A nanobody against a phosphate transport regulator, swap by swap

The target was a phosphate transport regulator from Eubacteriales.

Target sequence: MFFKKSDVFFETFKAIAENLNRAAVEFRDEIHHPSPEKKGLTNIQDYEKNGDRHTHTIIKELNKTFVTPLEREDIMNLAVKMDDILDGIEATLIRMDIYDIKDMNIFIKRNAEIILEQCQEVQKSIDKLINKKYLDIRAHAVKINELENEADHLFNNSLRELVATCSDAIEFVKYKQIYEMLEEVTDACEDVANILESILMRNS

Starting nanobody, numbered sequentially along the chain: EVQLVESGGGVVQPGGSLRLSCVASRIPIRRHAMAWYRQTPGNQRDWLATILTSGRAAYADSVKGRFTVSRDNAKNTVYLQMNSLRPEDTALYYCRDLRYDYWGQGTLVTVSS

Backbone model:
């Protein structure tokens, strides 16, 4: 029996996915139960710093490793897009704080749940990638895309509601931008799914 | 409308150098990873390099040591310095915004004696 040494790229992707999932949980929890003294925002900012360190690890290892377990472009794109999800979560919560968003309405709450569900599927996809179960990745990518479709419908409905009910121009701009930022996070999750499908096609 | 515009292509002899620019309009790129690709007729676009917001970069084996990607966020611009050019570097060169997946129109580089 040969024991396979852990690959630094796969271990780093595992850490990125775990960190992203924790940030998504914190974001969902903060949306549902805003914490006193901005503790949720502080925690998410720490997760973003961890994400930056992991991405720098990927670059460092790419620069010194001759043979990689995946195409170098795929490694770079996956790391960059996973970081885009985390950056979007942090940016959204920062903007909500700056805008003093008080109404955690059904659109914001459901978007936070969708994002968490997508991040859970990303984490499962990374586990399948590490274990070279490439064909099993497709089901997770399909689920991520289904959730993105729900997020698109949610976004359209949120704008329809905003146009129909909001009479204050400043409040309109604030909520419109928050809804757009949430939708961009779900788009970034879909982009990760597309990269994983490309990896699947190249390696199965 | 968002645009990425590459420039600096041209005809150069083998062993020569060129510096390509990619100027972004209507999006700030300071918080985006950016990449360079190239394409020869009848082939897929080949990844060359990715540059992170920090300025750290990774390169394809075919160009490592010869090409350097850099960014000037104040000018909303990404550069590709190409040294020791070879005939096989002849291609249409594209920049790409990795955050929103925008592409430029390309700039042609021809390396011939």
């Amino acid at each position: 029996m040969f024991f396979k040494k852990s690959d630094v790229f796969f271990e780093t992707f595992k850490a990125i996915a775990e960190n992203l999932n924790r940030a998504a949980v914190e974001f969902r929890d903060e949306i549902h139960h805003p914490s006193p003294e901005k503790k949720g925002l502080t925690n998410i900012q720490d997760y973003e710093k961890n994400g930056d360190r992991h991405t720098h690890t990927i670059i460092k290892e790419l620069n010194k490793t001759f043979v990689t377990p995946l195409e170098r472009e795929d490694i770079m794109n996956l790391a960059v897009k996973m970081d885009d999800i985390l950056d979007g979560i942090e940016a959204t919560l920062i903007r909500m704080d700056i805008y003093d968003i008080k109404d955690m309405n059904i659109f914001i709450k459901r978007n936070a749940e969708i994002i968490l569900e997508q991040c859970q599927e990303v984490q499962k996809s990374i586990d399948k990638l590490i274990n070279k179960k490439y064909l099993d990745i497709r089901a997770h990518a399909v689920k991520i895309n289904e959730l993105e479709n729900e997020a698109d419908h949610l976004f359209n409905n949120s704008l329809r509601e905003l146009v129909a009910t909001c009479s204050d121009a400043i409040e309109f701009v604030k909520y419109k931008q928050i809804y757009e930022m949430l939708e961009e996070v779900t788009d970034a999750c879909e982009d990760v799914a597309n990269i994983l499908e490309s990896i699947l096609m190249r390696n199965s | 409308e968002v645009q990425l515009v590459e420039s600096g292509g041209g005809v150069v002899q083998p062993g020569g150098s060129l510096r390509l620019s990619c100027v972004a309009s209507r999006i700030p790129i300071r918080r985006h990873a950016m990449a360079w690709y190239r394409q020869t007729p009848g082939n897929q676009r080949d990844w060359l390099a990715t540059i992170l917001t920090s300025g750290r970069a990774a390169y394809a084996d075919s160009v490592k040591g010869r090409f350097t990607v850099s960014r000037d966020n104040a000018k909303n611009t990404v550069y590709l310095q190409m040294n020791s050019l070879r005939p096989e570097d002849t291609a249409l060169y594209y920049c790409r915004d990795l955050r929103y997946d925008y592409w430029g129109q390309g700039t042609l580089v021809t390396v011939s004696s």

All structures and binding outcomes described here were predicted by computer, not measured.

Round 1. The swap p.Arg99Phe replaced a binder CDR3 arginine that formed a salt bridge with target Asp87, lay against Asp84 and made a backbone hydrogen bond to Lys81. It was predicted to impair binding, so the starting design remained the baseline. Phenylalanine kept the Lys81 and Asp84 contacts but lost the salt bridge, and binder Tyr100 stopped packing against target Glu184. This acidic patch probably preferred a positive charge.

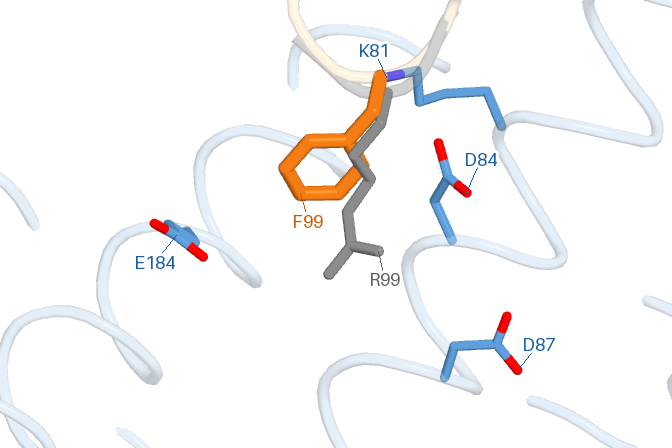
The p.Arg99Phe swap, with the old side chain in gray, the new one in orange, and target Lys81, Asp84, Asp87 and Glu184 in blue. In every panel, a dashed line is a polar contact in that particular model; the text follows the consensus of the predictions, so the two can differ.

Round 2. Next door, p.Tyr100Pro removed a tyrosine that leaned on target Glu184 and hydrogen-bonded to it. The calculation strongly disfavored the change. Proline found no stable partner, binder Arg99 lost its backbone bond to target Lys81, and binder Ala58 parted from target Met76. Both the missing tyrosine and proline's constraint on the loop may have contributed.

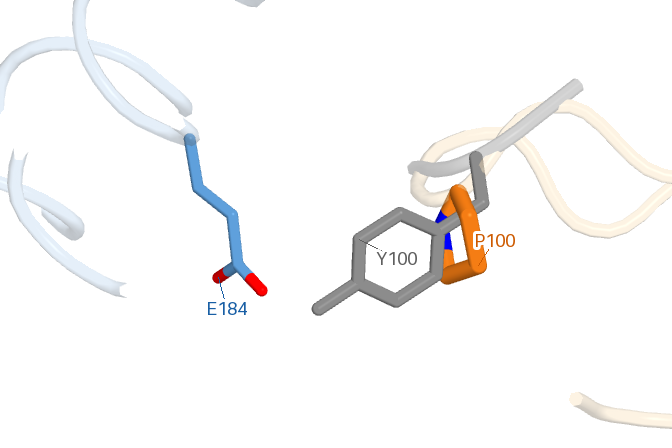
The p.Tyr100Pro swap beside target Glu184.

Round 3. In CDR2, p.Ala57Ser + p.Ala58Val changed two alanines, the first bonded through its backbone to target Asn63 and the second nestled against Leu62 and Met76. The pair was predicted to be highly deleterious. Those contacts survived, and valine added target Ile59, but the binder lost its salt bridges to Arg72 and Asp87, and its Leu98 left target Val80. Extra bulk may have shifted the whole binder, though neither swap was tested alone.

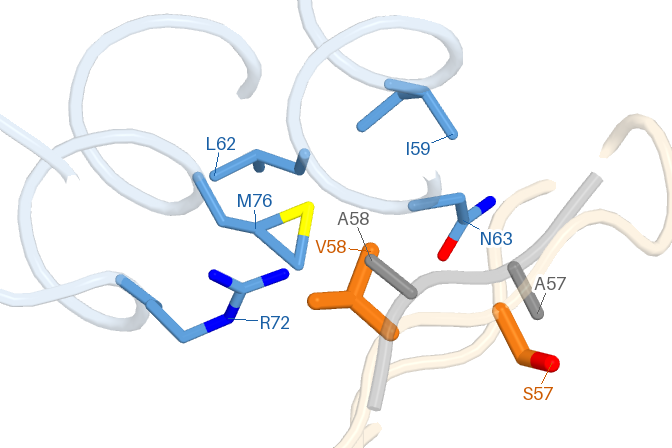
The p.Ala57Ser + p.Ala58Val swaps with target Ile59, Leu62, Asn63, Arg72 and Met76.

Round 4. The combination p.Ala57Asp + p.Tyr100Val altered the backbone partner of target Asn63 and the side chain that held Glu184. Predicted binding was severely impaired. Aspartate preserved the backbone bond, but valine made no lasting contact, and binder Ala58 came away from target Leu62 and Met76. Losing the tyrosine was a plausible cause, as in round 2, although aspartate's share was unknown.

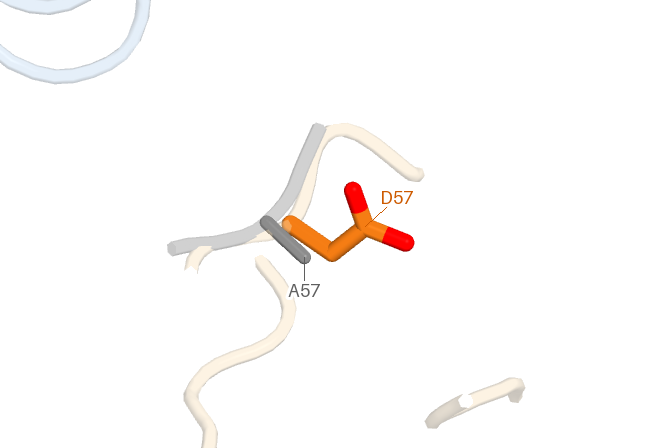
The p.Ala57Asp swap, with no target residue near enough to draw.

Round 5. With p.Leu98Glu, an acid replaced the CDR3 leucine that rested on target Val80 and made a backbone hydrogen bond to Lys81. This was heavily disfavored by the calculation. The binder could no longer be placed reliably, leaving no contacts to interpret. A negative charge was probably ill suited to a nonpolar spot on a helix that also carried aspartates.

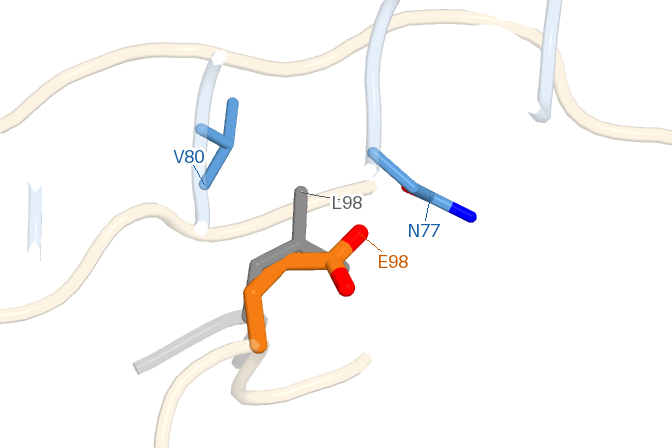
The p.Leu98Glu swap with target Asn77 and Val80.

Round 6. In CDR1, p.Ala33Tyr enlarged another residue touching target Val80. It was predicted to impair binding greatly. Again no trustworthy binding arrangement emerged, so any explanation was tentative, but a site that suited a methyl group may have had no room for a ring.

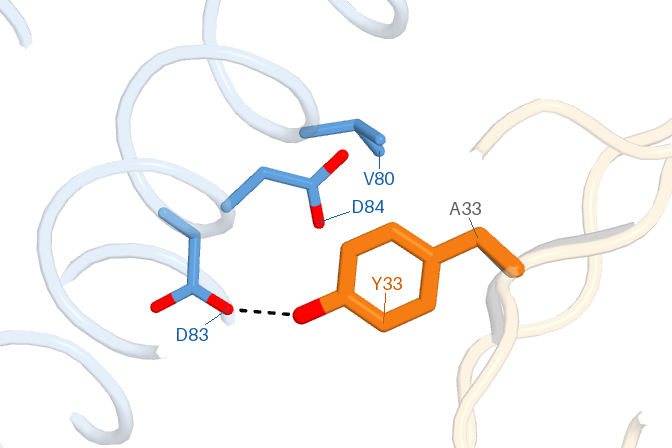
The p.Ala33Tyr swap with target Val80, Asp83 and Asp84.

Round 7. The swap p.Arg56Leu replaced a CDR2 arginine that lay against target His56. It was predicted to improve binding, and this variant became the baseline. Leucine retained His56 and also reached target Ile59 and Lys60, while binder Ser54 gained a hydrogen bond to His56. An uncharged aliphatic side chain likely fitted the nonpolar parts of this helix better, and it avoided placing a positive charge near Lys60.

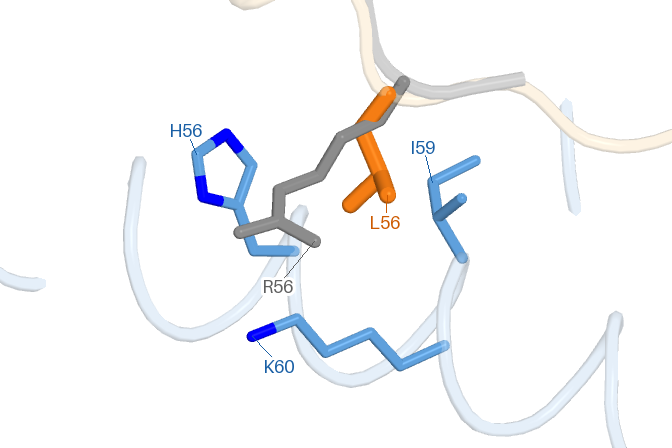
The p.Arg56Leu swap with target His56, Ile59 and Lys60.

Round 8. The pair p.Ala33Ile + p.Tyr100Arg changed the partners of target Val80 and Glu184, respectively. Against the new baseline, it was strongly disfavored by the calculation. Isoleucine still touched Val80, arginine formed a salt bridge with Glu184, and CDR2 gained packing on target His56. However, binder Arg99 lost the packing and salt bridge it had with target Asp84 in the baseline. Bulk at position 33 or adjacent positive charges might have disturbed CDR3, outweighing the new contacts.

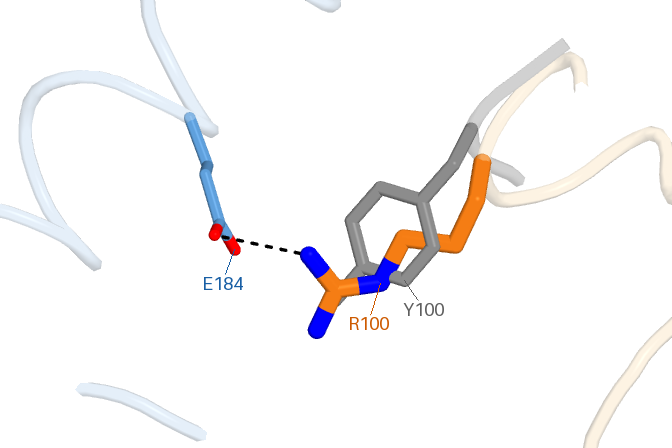
The p.Tyr100Arg swap beside target Glu184.

Round 9. With p.Leu52Gln, a polar amide replaced the CDR2 leucine that covered target Thr55 and Ile59. The predicted effect was highly deleterious. Glutamine stayed on Ile59 but lost Thr55, suggesting that leucine's branched, nonpolar shape matched this surface closely.

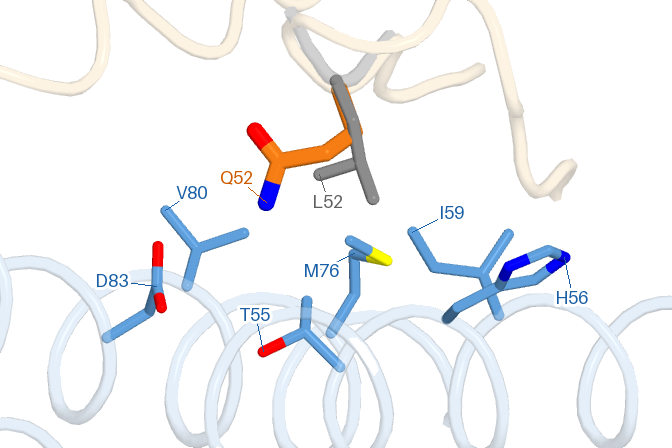
The p.Leu52Gln swap among target Thr55, His56, Ile59, Met76, Val80 and Asp83.

Round 10. In CDR3, p.Arg99Asn + p.Tyr100Glu replaced the arginine paired with target Asp84 and Asp87 and the tyrosine bonded to Glu184. Together they were predicted to impair binding severely. Asparagine made a hydrogen bond to Asp84 and a backbone bond to Lys81, but the salt bridges vanished and glutamate held nothing steadily. Some framework packing on target Met76 and Arg72 also disappeared. Making the loop more negative probably set it against the target's acids.

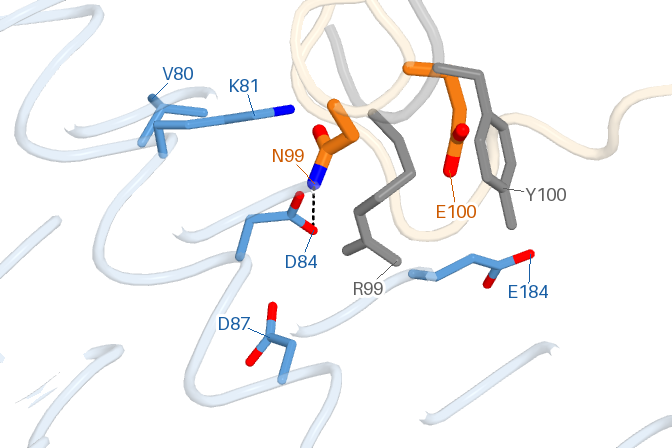
The p.Arg99Asn + p.Tyr100Glu swaps with target Val80, Lys81, Asp84, Asp87 and Glu184.

Round 11. The swaps p.Ala58Leu + p.Tyr100Leu changed an alanine that now touched target Ile59 and Leu62, along with the tyrosine at Glu184. The calculation disfavored them by a wide margin. Binder Leu58 added target Asn63 and Met76, and binder Arg31 paired with Asp87, but Leu100 had no consistent partner. Binder Ala33, Trp47 and Leu52 also lost target Val80, Arg72 and Thr55, respectively. Wedging at position 58 was plausible, but could not be separated from the loss of tyrosine.

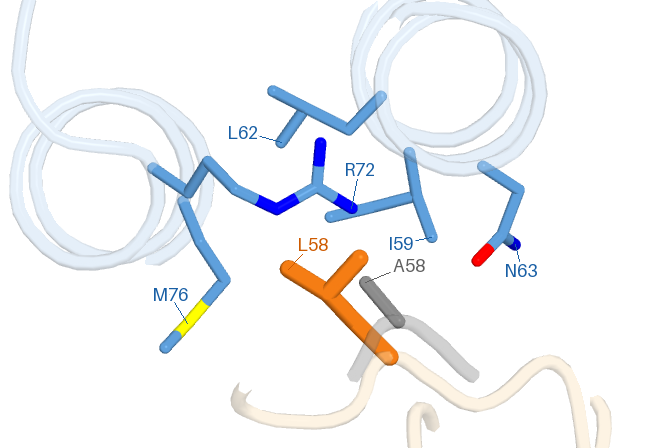
The p.Ala58Leu swap with target Ile59, Leu62, Asn63, Arg72 and Met76.

Round 12. In CDR2, p.Thr50Ile + p.Leu52Phe enlarged the threonine on target Met76 and the leucine on Thr55 and Ile59. This was predicted to be strongly deleterious. Both positions kept their partners, and phenylalanine reached target Val80. Elsewhere, binder Ser54 lost its bond to target His56, Asp61 its packing on Arg72, and Arg99 its salt bridge to Asp84. One or both larger residues may have overfilled the interface.

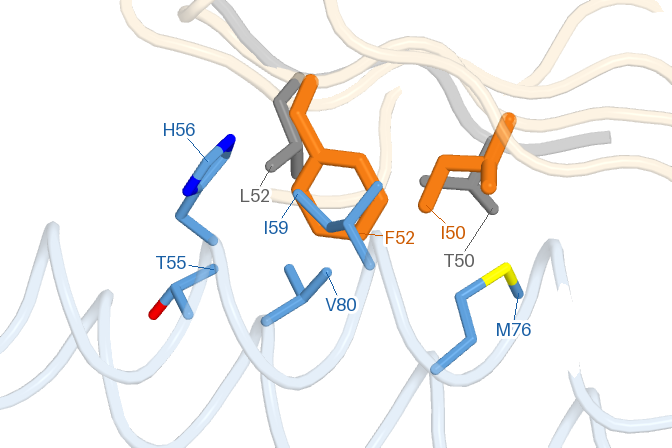
The p.Thr50Ile + p.Leu52Phe swaps with target Thr55, His56, Ile59, Met76 and Val80.

Round 13. The swap p.Leu56Phe put a ring where leucine contacted target His56, Ile59 and Lys60. It was predicted to impair binding. Phenylalanine kept the first two but missed Lys60, and binder Tyr100 lost hold of target Glu184, a distant effect that the local contacts did not explain. A rigid ring perhaps followed the helix less well than an aliphatic chain.

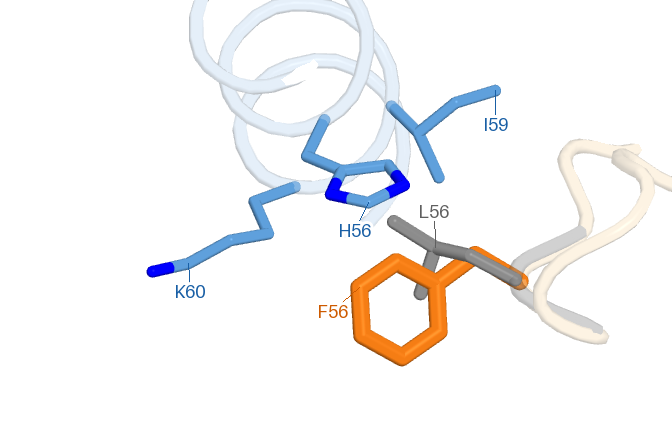
The p.Leu56Phe swap with target His56, Ile59 and Lys60.

Round 14. The pair p.Leu52Tyr + p.Leu56Ile replaced the leucines that together covered target Thr55, His56, Ile59 and Lys60. It was sharply disfavored by the calculation. The modelled complex was too uncertain to assign contacts. Crowding at position 52 would have been consistent with round 12, but isoleucine's branching near the backbone might also have mattered.

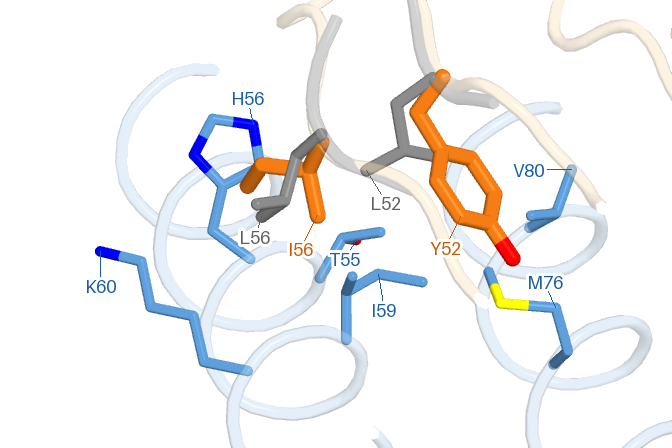
The p.Leu52Tyr + p.Leu56Ile variant overlaid on the baseline's pose, with target Thr55, His56, Ile59, Lys60, Met76 and Val80.

Round 15. The swaps p.Thr53Ser + p.Leu56Met changed a CDR2 threonine with no persistent target contact and the leucine on target His56, Ile59 and Lys60. They were predicted to be beneficial, and both entered the baseline. Serine likewise had no stable partner, and methionine touched the same residues as leucine, so the contacts did not explain the gain. Methionine's flexibility may have improved the fit, or serine may have eased the loop's shape.

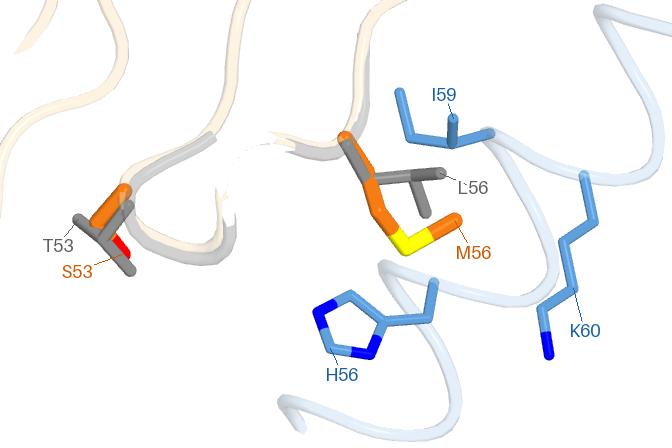
The p.Thr53Ser + p.Leu56Met swaps with target His56, Ile59 and Lys60.

The best design came from round 15 and carried p.Thr53Ser + p.Arg56Met relative to the start. It was strongly favored over the starting nanobody by the calculation, and its interface was modelled with confidence.

Final sequence: EVQLVESGGGVVQPGGSLRLSCVASRIPIRRHAMAWYRQTPGNQRDWLATILSSGMAAYADSVKGRFTVSRDNAKNTVYLQMNSLRPEDTALYYCRDLRYDYWGQGTLVTVSS

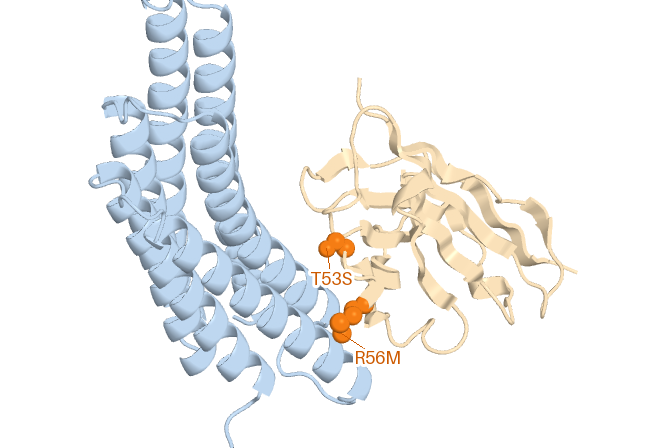
The whole final complex, with the target in pale blue, the binder in pale orange, and side chains that differ from the start as orange spheres.

Against this target, the predictions favored nonpolar contacts around target Ile59 and Val80, with polar partners for the acids nearby. Binder position 56 did best with leucine, or with methionine alongside Ser53, lying across target His56, Ile59 and Lys60. Single swaps supported keeping binder Leu52 on target Thr55 and Ile59, Leu98 and a small Ala33 on Val80, a positive Arg99 at Asp84 and Asp87, and a hydrogen-bonding Tyr100 at Glu184. Binder framework residues Tyr37, Trp47, Asp61 and Lys64 also engaged the target, around Asn63, Arg72, Glu73 and Met76, but were never varied.

The predictions argued against an acid at binder position 98, a polar amide at 52, and aromatic rings at 33, 56 or 99. Every replacement of Tyr100 was disfavored, although only proline was tested alone, and larger residues at 50, 52, 57 and 58 fared poorly in paired swaps. Contacts gained through extra bulk repeatedly came with losses elsewhere, so the calculation favored side chains that fitted their own patch while leaving the rest of the interface in place.